Mutating a minibinder against a Streptomyces DUF6299 protein

The target is a DUF6299 domain-containing protein from an unclassified Streptomyces.

Target sequence, which may be one domain of the protein: MPLRPVLGALGAAAAAVLALSTPATAAPDANLTIDQTARLSADGTVTVYGTYRCFDANGLVFVGAAISQDPSATRYGIGGTRAVCDGAYHRWHNSGTVTPNRLTPGPARVEAALVELSSHNGLPLPDIHATRHRDVVLVAD

Starting minibinder, 73 residues: DIVEDLVEEIEKENALAQVDEIAAIIIKSANGITEKNLRKTVKKVFKDYSKEQIEKYFKILKKILKKHGLLIN

The predicted pose of the binder on its target:
Amino acid sequence: MPLRPVLGALGAAAAAVLALSTPATAAPDANLTIDQTARLSADGTVTVYGTYRCFDANGLVFVGAAISQDPSATRYGIGGTRAVCDGAYHRWHNSGTVTPNRLTPGPARVEAALVELSSHNGLPLPDIHATRHRDVVLVAD
Amino acid sequence: DIVEDLVEEIEKENALAQVDEIAAIIIKSANGITEKNLRKTVKKVFKDYSKEQIEKYFKILKKILKKHGLLIN
């Protein structure tokens, strides 16, 4: 049984009915993309690129990414980028060195997420704003 | 505080992609965890990652939990 929000009935005293000044407009959804081309350097550094957009966050927001390449199921975490959540589109890129390097030029799969990290009772509380998965091509530098 | 330490360590170690899993382990460890059980937990959570990445995440978690008195014998 879903909790349909009854518009917050403001039983404000008959004198102060205008408690509805809060904008009811839903914030636009966050966006996250992954570019089709990623870079692989000779030393095993992988760089992944994309775009994001997010809005007014309470905590710190990051773009995180991981890459994998068949036939191995191993995922390699590829760094992170701090996000600016001002409603504009921004580019992101993440770099990370895979040691020992198991990646080769060619098809790979990237997953990325916009993650907000805030504090609740002194503990980190993550909130995922967007995720994306994409088949990419690793191109040798 | 723990959150600030986490942000510092994941930025320093380039581990932001894993921040939600790392945070979840910290929450699970809020009543204390042994080093042995921490290592088991990290290996389970990050089973699809390389050995080098798993060791990095374990070291991040060990450092934070130890600093805040959550790494127990």
């Amino acid at each position: 049984m879903p909790l349909r929000p009854v518009l917050g009935a403001l039983g404000a005293a008959a004198a102060a009915v205008l408690a509805l000044s809060t904008p009811a407009t839903a914030a636009p959804d966050a966006n996250l993309t992954i570019d089709q081309t990623a870079r692989l350097s000779a030393d095993g550094t992988v760089t992944v690129y994309g775009t994001y957009r997010c809005f007014d966050a309470n905590g710190l927001v990051f773009v995180g990414a991981a890459i994998s390449q068949d036939p191995s199921a191993t995922r390699y975490g590829i760094g992170g980028t701090r996000a600016v959540c001002d409603g504009a589109y921004h580019r992101w890129h993440n770099s990370g060195t895979v040691t020992p390097n198991r990646l080769t030029p060619g098809p790979a799969r990237v997953e990325a997420a916009l993650v907000e990290l805030s504090s609740h009772n002194g503990l980190p509380l993550p909130d995922i704003h967007a995720t994306r998965h994409r088949d990419v091509v690793l191109v040798a530098d | 505080d723990i959150v600030e330490d986490l942000v510092e360590e994941i930025e320093k170690e380039n581990a932001l992609a894993q921040v939600d899993e790392i945070a979840a382990i910290i929450i699970k460890s809020a009543n204390g965890i042994t080093e042995k059980n921490l290592r088991k937990t990290v290996k389970k959570v990050f089973k699809d990652y390389s050995k080098e990445q798993i060791e990095k995440y374990f070291k991040i978690l060990k450092k934070i939990l130890k600093k805040h008195g959550l790494l127990i014998n």

Every structure and binding outcome here comes from computation, not from experiment.

The first variant mutates the binder with Asn14→Lys + Asp48→Gln, both in loops. Asn14 rests against target Gly79 and hydrogen bonds to the backbone of target Ser95, while Asp48 pairs its backbone with that of target Arg75. The variant ranks far lower than the starting design, which remains the incumbent, meaning the best design so far. No reliable binding pose emerges. A long, charged lysine may be unable to replace the short amide's hydrogen bond, but either mutation could be responsible.

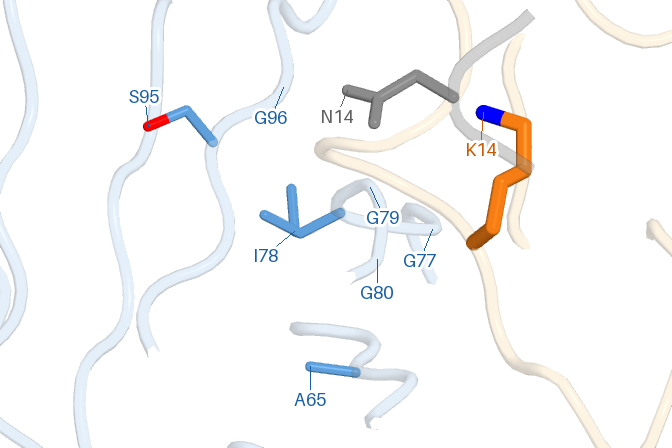
Asn14→Lys overlaid on the earlier pose near target Gly79 and Ser95, with the old side chain gray, the new one orange and target residues blue. These views use one predicted model apiece and draw its polar contacts as dashes; a bond that most other predictions lack is treated as absent in the text.

Tyr49→Asp replaces a binder loop aromatic that lies against target Arg75. Predicted affinity decreases, so the tyrosine stays. Asp49 only grazes the arginine. An aromatic ring offers arginine a broad surface to lie along, and aspartate probably gives up too much of that surface for its opposite charge to compensate.

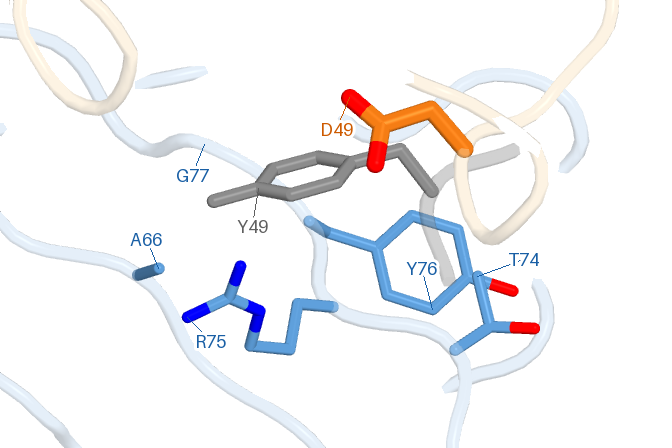
Tyr49→Asp beside target Thr74, Arg75 and Tyr76.

Leu16→Asn + Asp48→Gln changes a binder loop leucine that contacts target Phe62 and Gly80, along with the backbone partner of target Arg75. This variant is predicted to bind much more weakly and is dropped. It cannot be placed on the target with confidence. Putting a polar amide against a phenyl ring is a plausible cause, although Asp48→Gln also appears in the first variant and could be hurting both.

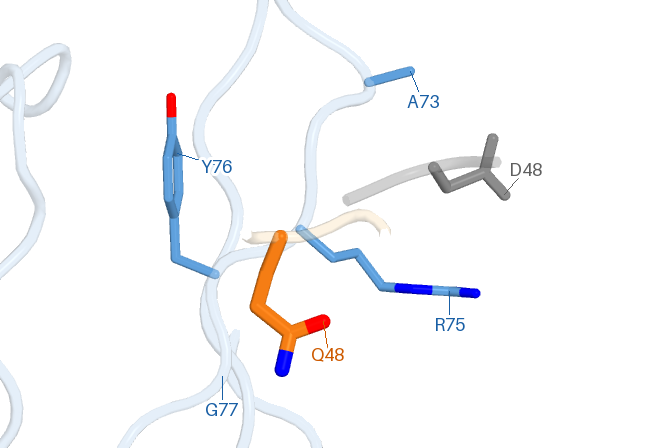
Asp48→Gln overlaid on the earlier pose, with target Ala73, Arg75 and Tyr76.

Tyr49→Glu again exchanges the binder's ring beside target Arg75 for an acid, this time a longer one. It ranks lower than the incumbent. Glu49 does reach the arginine and forms a salt bridge, while elsewhere binder Val3 loses touch with target Leu123. Since both acids fall short, the ring's packing seems to be worth more here than a charge pair, whose benefit is often small when water competes for it.

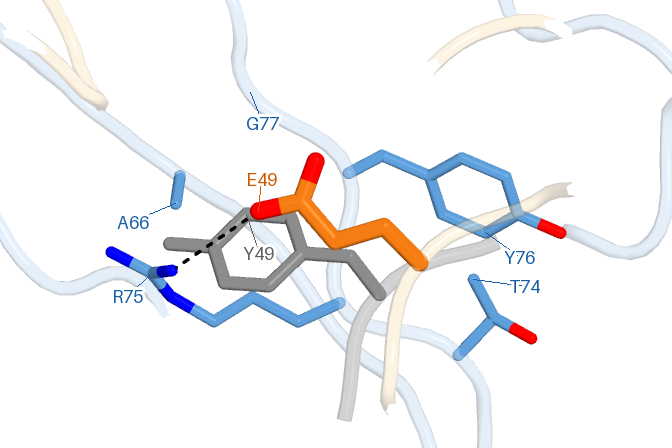
Tyr49→Glu with target Arg75, Tyr76 and Gly77.

Val3→Ala shortens a side chain in the binder's first helix that sits against target Ser119, Leu123 and Pro124. Predicted affinity decreases sharply, and the starting design stays. The model finds no dependable pose. Such a large effect from so small a deletion suggests that this end of the helix is an anchor, and that a lone methyl group covers too little of the target.

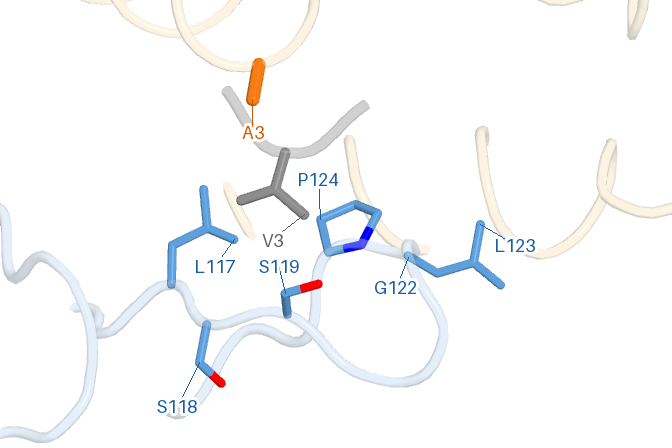
Val3→Ala overlaid on the earlier pose near target Ser119, Leu123 and Pro124.

Val3→His + Asp48→Thr puts an imidazole at that same site and a beta-branched residue where the binder's backbone meets target Arg75. The pair ranks far lower and is discarded. Again there is no trustworthy complex to inspect. Histidine may be too polar for the target's leucine and proline, or threonine may distort the binder loop; this variant cannot tell the two apart.

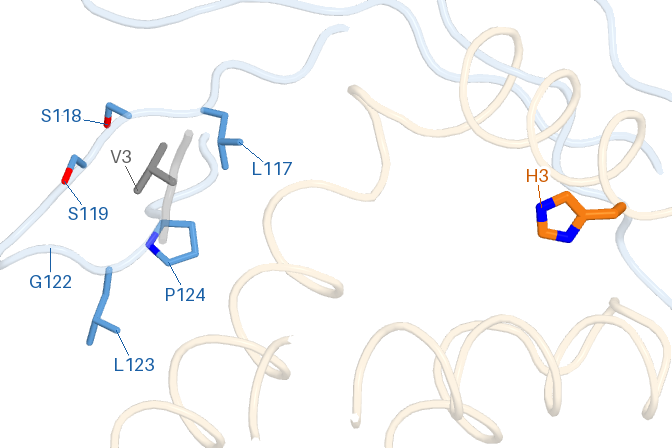
Val3→His overlaid on the earlier pose among target Leu117, Ser119, Leu123 and Pro124.

Asp20→Glu lengthens an acid in the binder's second helix that contacts target Pro126. Predicted affinity is essentially unchanged, and Asp20 is kept. Glu20 still meets Pro126 and also reaches target Ile128. Brushing a hydrophobic residue with a flexible, charged side chain apparently adds little.

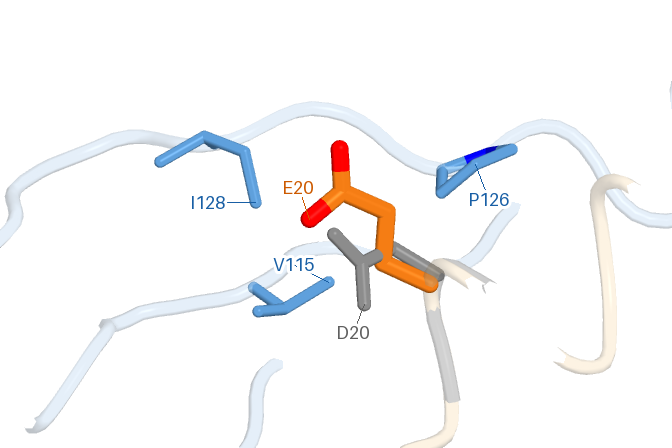
Asp20→Glu next to target Val115, Pro126 and Ile128.

Ser50→Ala removes the hydroxyl from a binder loop residue that leans on target Tyr76. The variant is predicted to bind more tightly and becomes the incumbent. Ala50 keeps the tyrosine contact and gains a backbone-to-backbone hydrogen bond with target Arg75. Because that bond belongs to the main chain, the side chain's role is presumably indirect: a plain methyl may sit more comfortably on the ring and let the two loops align.

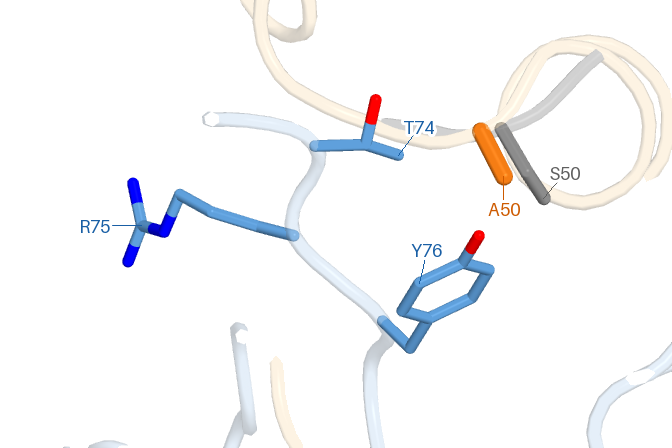
Ser50→Ala alongside target Thr74, Arg75 and Tyr76.

With Ala50 carried forward, Glu52→Asp shortens a residue in the binder's fourth helix that only skims target Thr99, Pro100 and Arg102. It ranks about level with the incumbent and is not adopted. Asp52 retains just a faint contact with Thr99. The length of this acid probably matters little because it is so loosely engaged.

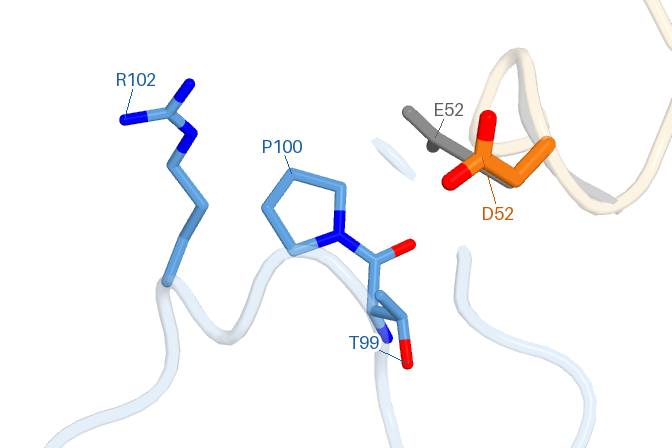
Glu52→Asp near target Thr99, Pro100 and Arg102.

Leu16→Arg + Glu52→Asp combines that shortening with a replacement of the binder leucine lying on target Phe62 and Gly80. A large decrease in predicted affinity follows, so neither mutation is kept. The binder shifts, leaving Arg16 against target Gly79, and binder Ala17 and Ala30 lose target Gly77 and Leu123, respectively. As Glu52→Asp is neutral alone, the arginine is the likely culprit, presumably because a long, charged side chain suits this nonpolar spot poorly.

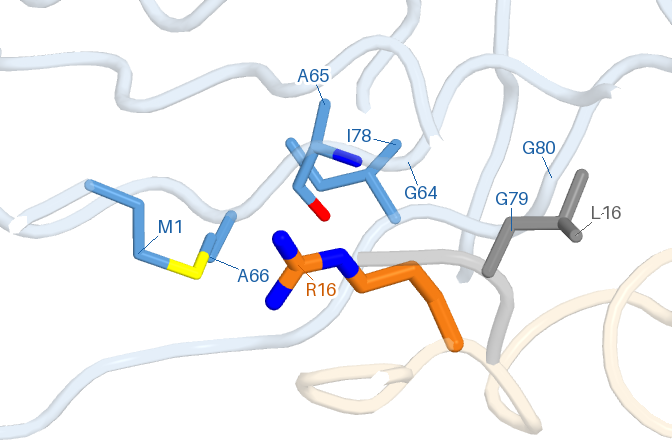
Leu16→Arg near target Ile78, Gly79 and Gly80, with the old binder overlaid on the new pose.

Val3→Phe + Ala17→Asp enlarges the binder valine on target Ser119, Leu123 and Pro124, and puts a charge on a loop position touching target Gly64, Ala65 and Gly77. The ranking hardly moves, and the incumbent stands. Phe3 spreads across target Leu60, Leu117, Ser118, Ser119 and Pro124 and makes a backbone hydrogen bond with Gly122, while Asp17 pairs its backbone with target Gly79. Other contacts come and go: binder Ile27 gains target Leu125, for example, but binder Val7 loses target Phe62. The gains and losses may cancel, and the separate effect of each mutation is unknown.

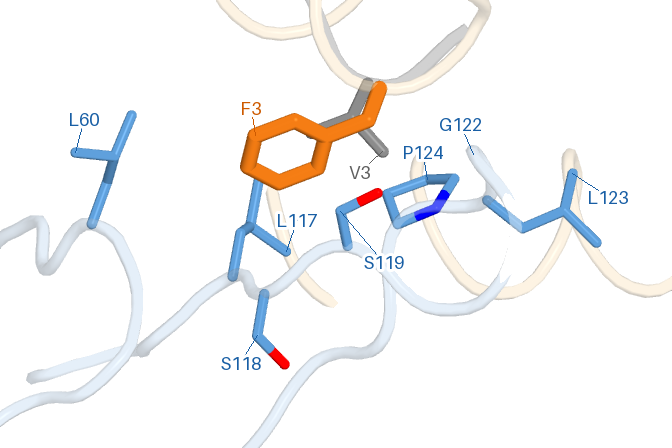
Val3→Phe among target Leu60, Leu117, Ser119, Gly122 and Pro124.

Val3→Tyr + Ile27→Val places a phenol at the same valine site and trims a binder residue in the second helix that lightly brushes target Leu123, Pro124 and Pro126. Predicted affinity increases, and both mutations join Ala50 in the incumbent. Tyr3 lies on target Leu117, Ser118, Ser119, Gly122 and Pro124, hydrogen bonds to the Leu117 backbone, and pairs its own backbone with Gly122. Binder Asp1 also picks up target Gly122, while Val27 stays marginal. A ring that both covers the surface and offers a hydroxyl is an appealing explanation, but the gain belongs to the pair.

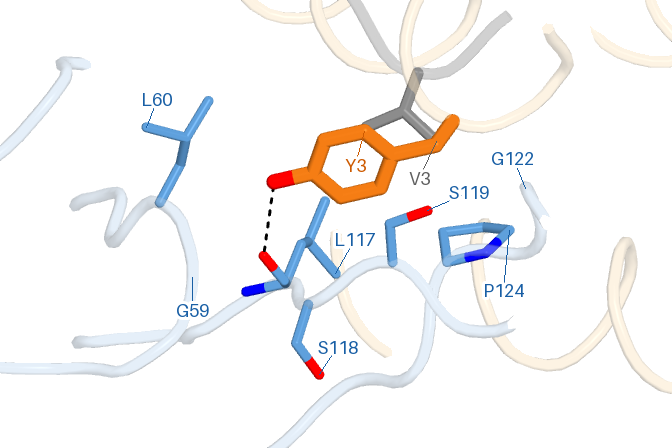
Val3→Tyr with target Leu60, Leu117, Ser118, Gly122 and Pro124.

Glu13→Arg reverses a charge at the end of the binder's first helix, where the glutamate scarcely reaches target Ser95. The variant is predicted to bind about as tightly as the incumbent, which keeps Glu13. Arg13 comes near target Gly79, Gly80, Thr81, His93 and Ser95 without settling on any of them. This looks like a rim position that accepts either charge.

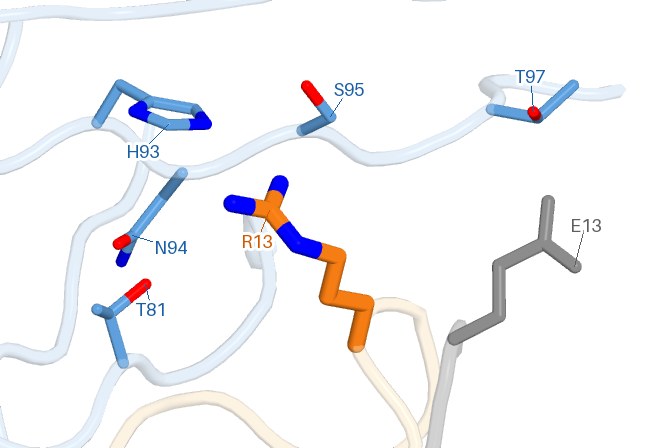
Glu13→Arg near target Thr81, His93 and Ser95.

Tyr3→Ile puts a branched aliphatic residue in place of the binder tyrosine, which contacts the target from Leu117 to Pro124 and hydrogen bonds to its backbone. It ranks far lower, so Tyr3 stays. The pose moves, Ile3 holds no lasting contact, and binder Asp1, Leu6 and Val7 come away from target Gly122, Leu117 and Leu60, respectively. Hydrophobicity alone is evidently not enough. In this background, the tyrosine's shape and hydrogen bonding appear to hold the start of the helix in place.

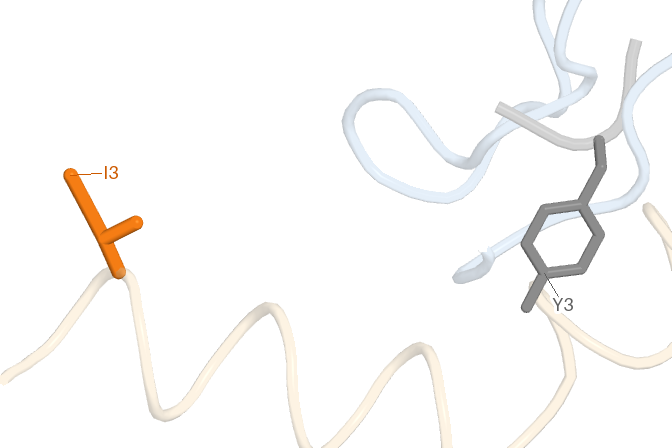
Tyr3→Ile, with the old binder overlaid on the new pose.

Asp1→Met + Ile26→Thr alters the binder's N-terminal residue, which touches target Gly122, and an isoleucine in the second helix that rests on target Pro124. Predicted affinity decreases steeply, and the incumbent is unchanged. In the shifted complex, Met1 has no stable partner and Thr26 sits by target Val115 and Ile128. Binder Leu6 loses target Leu117, and binder Val7 and Ile10 lose target Phe62. Weakened nonpolar packing on the proline could let the binder slide, though the methionine may contribute too.

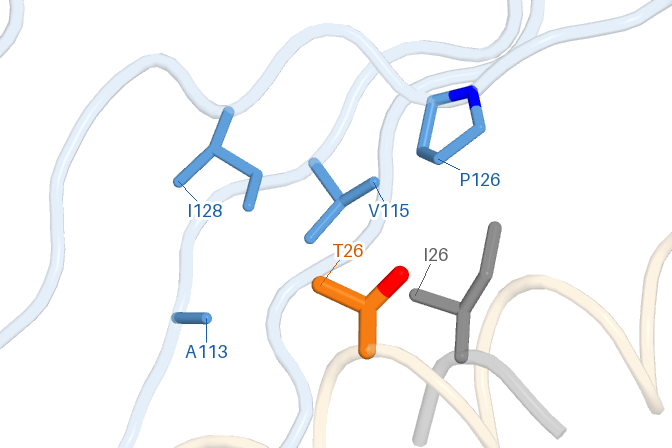
Ile26→Thr near target Val115, Pro126 and Ile128, with the old binder overlaid on the new pose.

Gln18→His changes a binder loop residue in glancing contact with target Ala66, Arg75 and Glu111. There is no real change in rank, and Gln18 remains. His18 has the same distant neighbors, which probably explains the indifference. Elsewhere, binder Asn14 gains a hydrogen bond to the backbone of target Gly80, while binder Glu11 loses target Phe62.

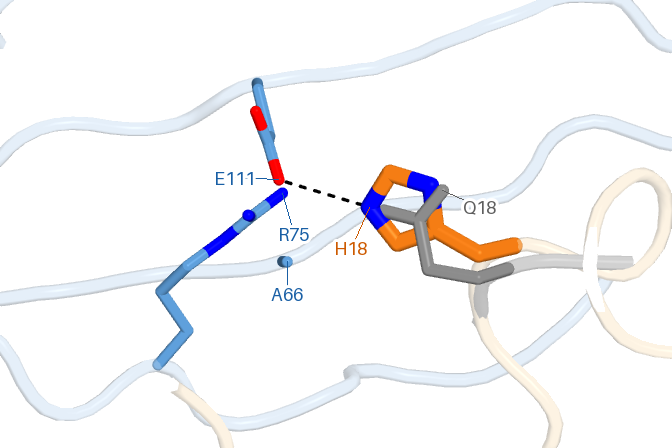
Gln18→His with target Ala66, Arg75 and Glu111.

Ile10→Asn introduces an amide where the binder's first helix meets target Phe62. The model predicts much weaker binding, and the mutation is rejected. No convincing pose is found, so the explanation rests on general chemistry. Asparagine is costly to shield from water beside an aromatic ring, and it is also a poor helix former.

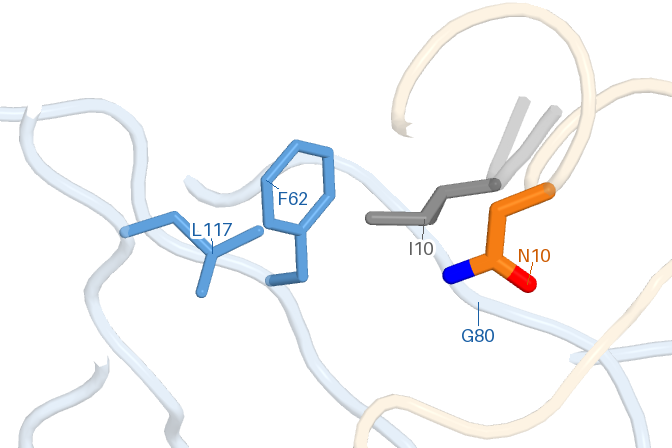
Ile10→Asn overlaid on the earlier pose beside target Phe62, Gly80 and Leu117.

Ile10→Leu swaps the same binder isoleucine on target Phe62 for its isomer. This variant ranks higher and takes over as the incumbent. Leu10 itself shows no consistent target contact, so direct packing does not explain the result. Nearby, binder Asn14 recovers its hydrogen bond to target Ser95 and binder Leu16 its packing on target Phe62 and Gly80, although binder Asp1, Leu6 and Glu11 give up contacts. Leucine fits helices better than isoleucine does and may help seat the loop that follows.

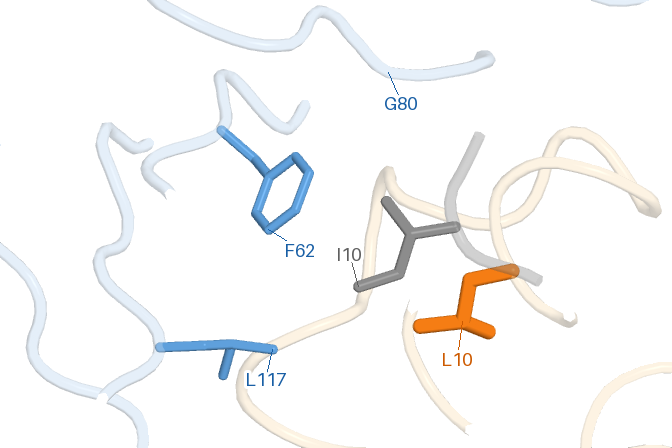
Ile10→Leu beside target Phe62, Gly80 and Leu117.

Asn14→His replaces the binder amide that hydrogen bonds to the backbone of target Ser95. Predicted affinity decreases, and Asn14 is retained. His14 lacks that bond and merely brushes target Gly79. The ring probably cannot put a polar atom where the compact amide does, a reading that also fits the earlier variant with lysine here.

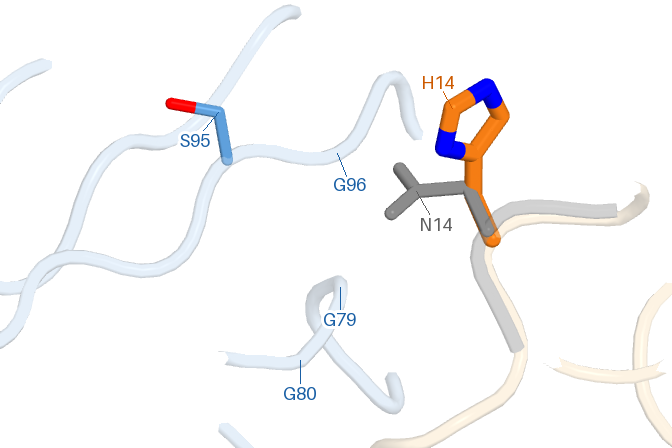
Asn14→His near target Gly79, Gly80, Ser95 and Gly96.

The best design overall carries Val3→Tyr + Ile10→Leu + Ile27→Val + Ser50→Ala. It ranks far higher than the starting design, and its interface is predicted with confidence.

Final sequence: DIYEDLVEELEKENALAQVDEIAAIIVKSANGITEKNLRKTVKKVFKDYAKEQIEKYFKILKKILKKHGLLIN

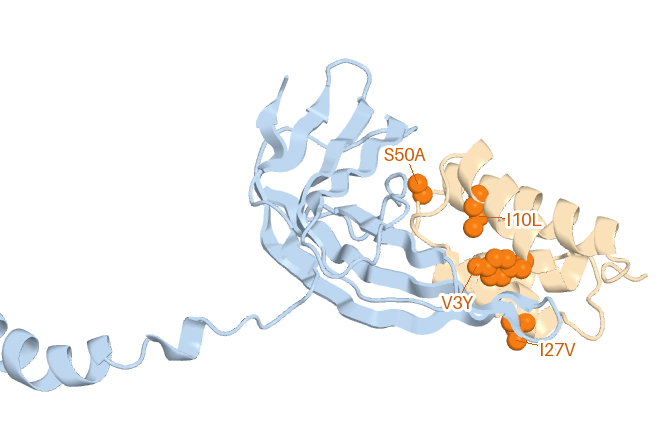
The whole final complex, with the target pale blue, the binder pale orange and the side chains that differ from the start as orange spheres.

The predictions favor a binder that covers the target's hydrophobic strand residues and hydrogen bonds to the exposed backbone around them. Binder position 3 is especially sensitive. The best design has tyrosine there, lying along target Leu117 to Ser119 and Pro124 and bonding to the backbones of Leu60, Leu117 and Gly122. Alanine in place of valine, or isoleucine in place of tyrosine, costs a great deal of predicted affinity.

Around target Phe62, the favored side chains are aliphatic. Binder Val7, Leu16 and Val19 contact the ring, with leucine preferred at position 10 for apparently indirect reasons. Beside them, binder Asn14 supplies a short amide to the backbone of target Ser95, and binder Glu11 forms a salt bridge with target Arg82. Binder Ala23, Ile26, Val27 and Ala30 extend the nonpolar cover over target Leu123 to Pro126, though none is tested alone.

At the target loop from Arg75 to Gly77, the predictions favor backbone pairing through binder positions 48 and 50, with tyrosine at 49 and alanine at 50. They argue against trading Tyr49 for an acid, even one that makes a salt bridge, against polar or charged residues at binder positions 10 and 16, and against enlarging Asn14. The mutations tried at binder positions 13, 18, 20 and 52 make little difference, so those sites appear to offer the most freedom.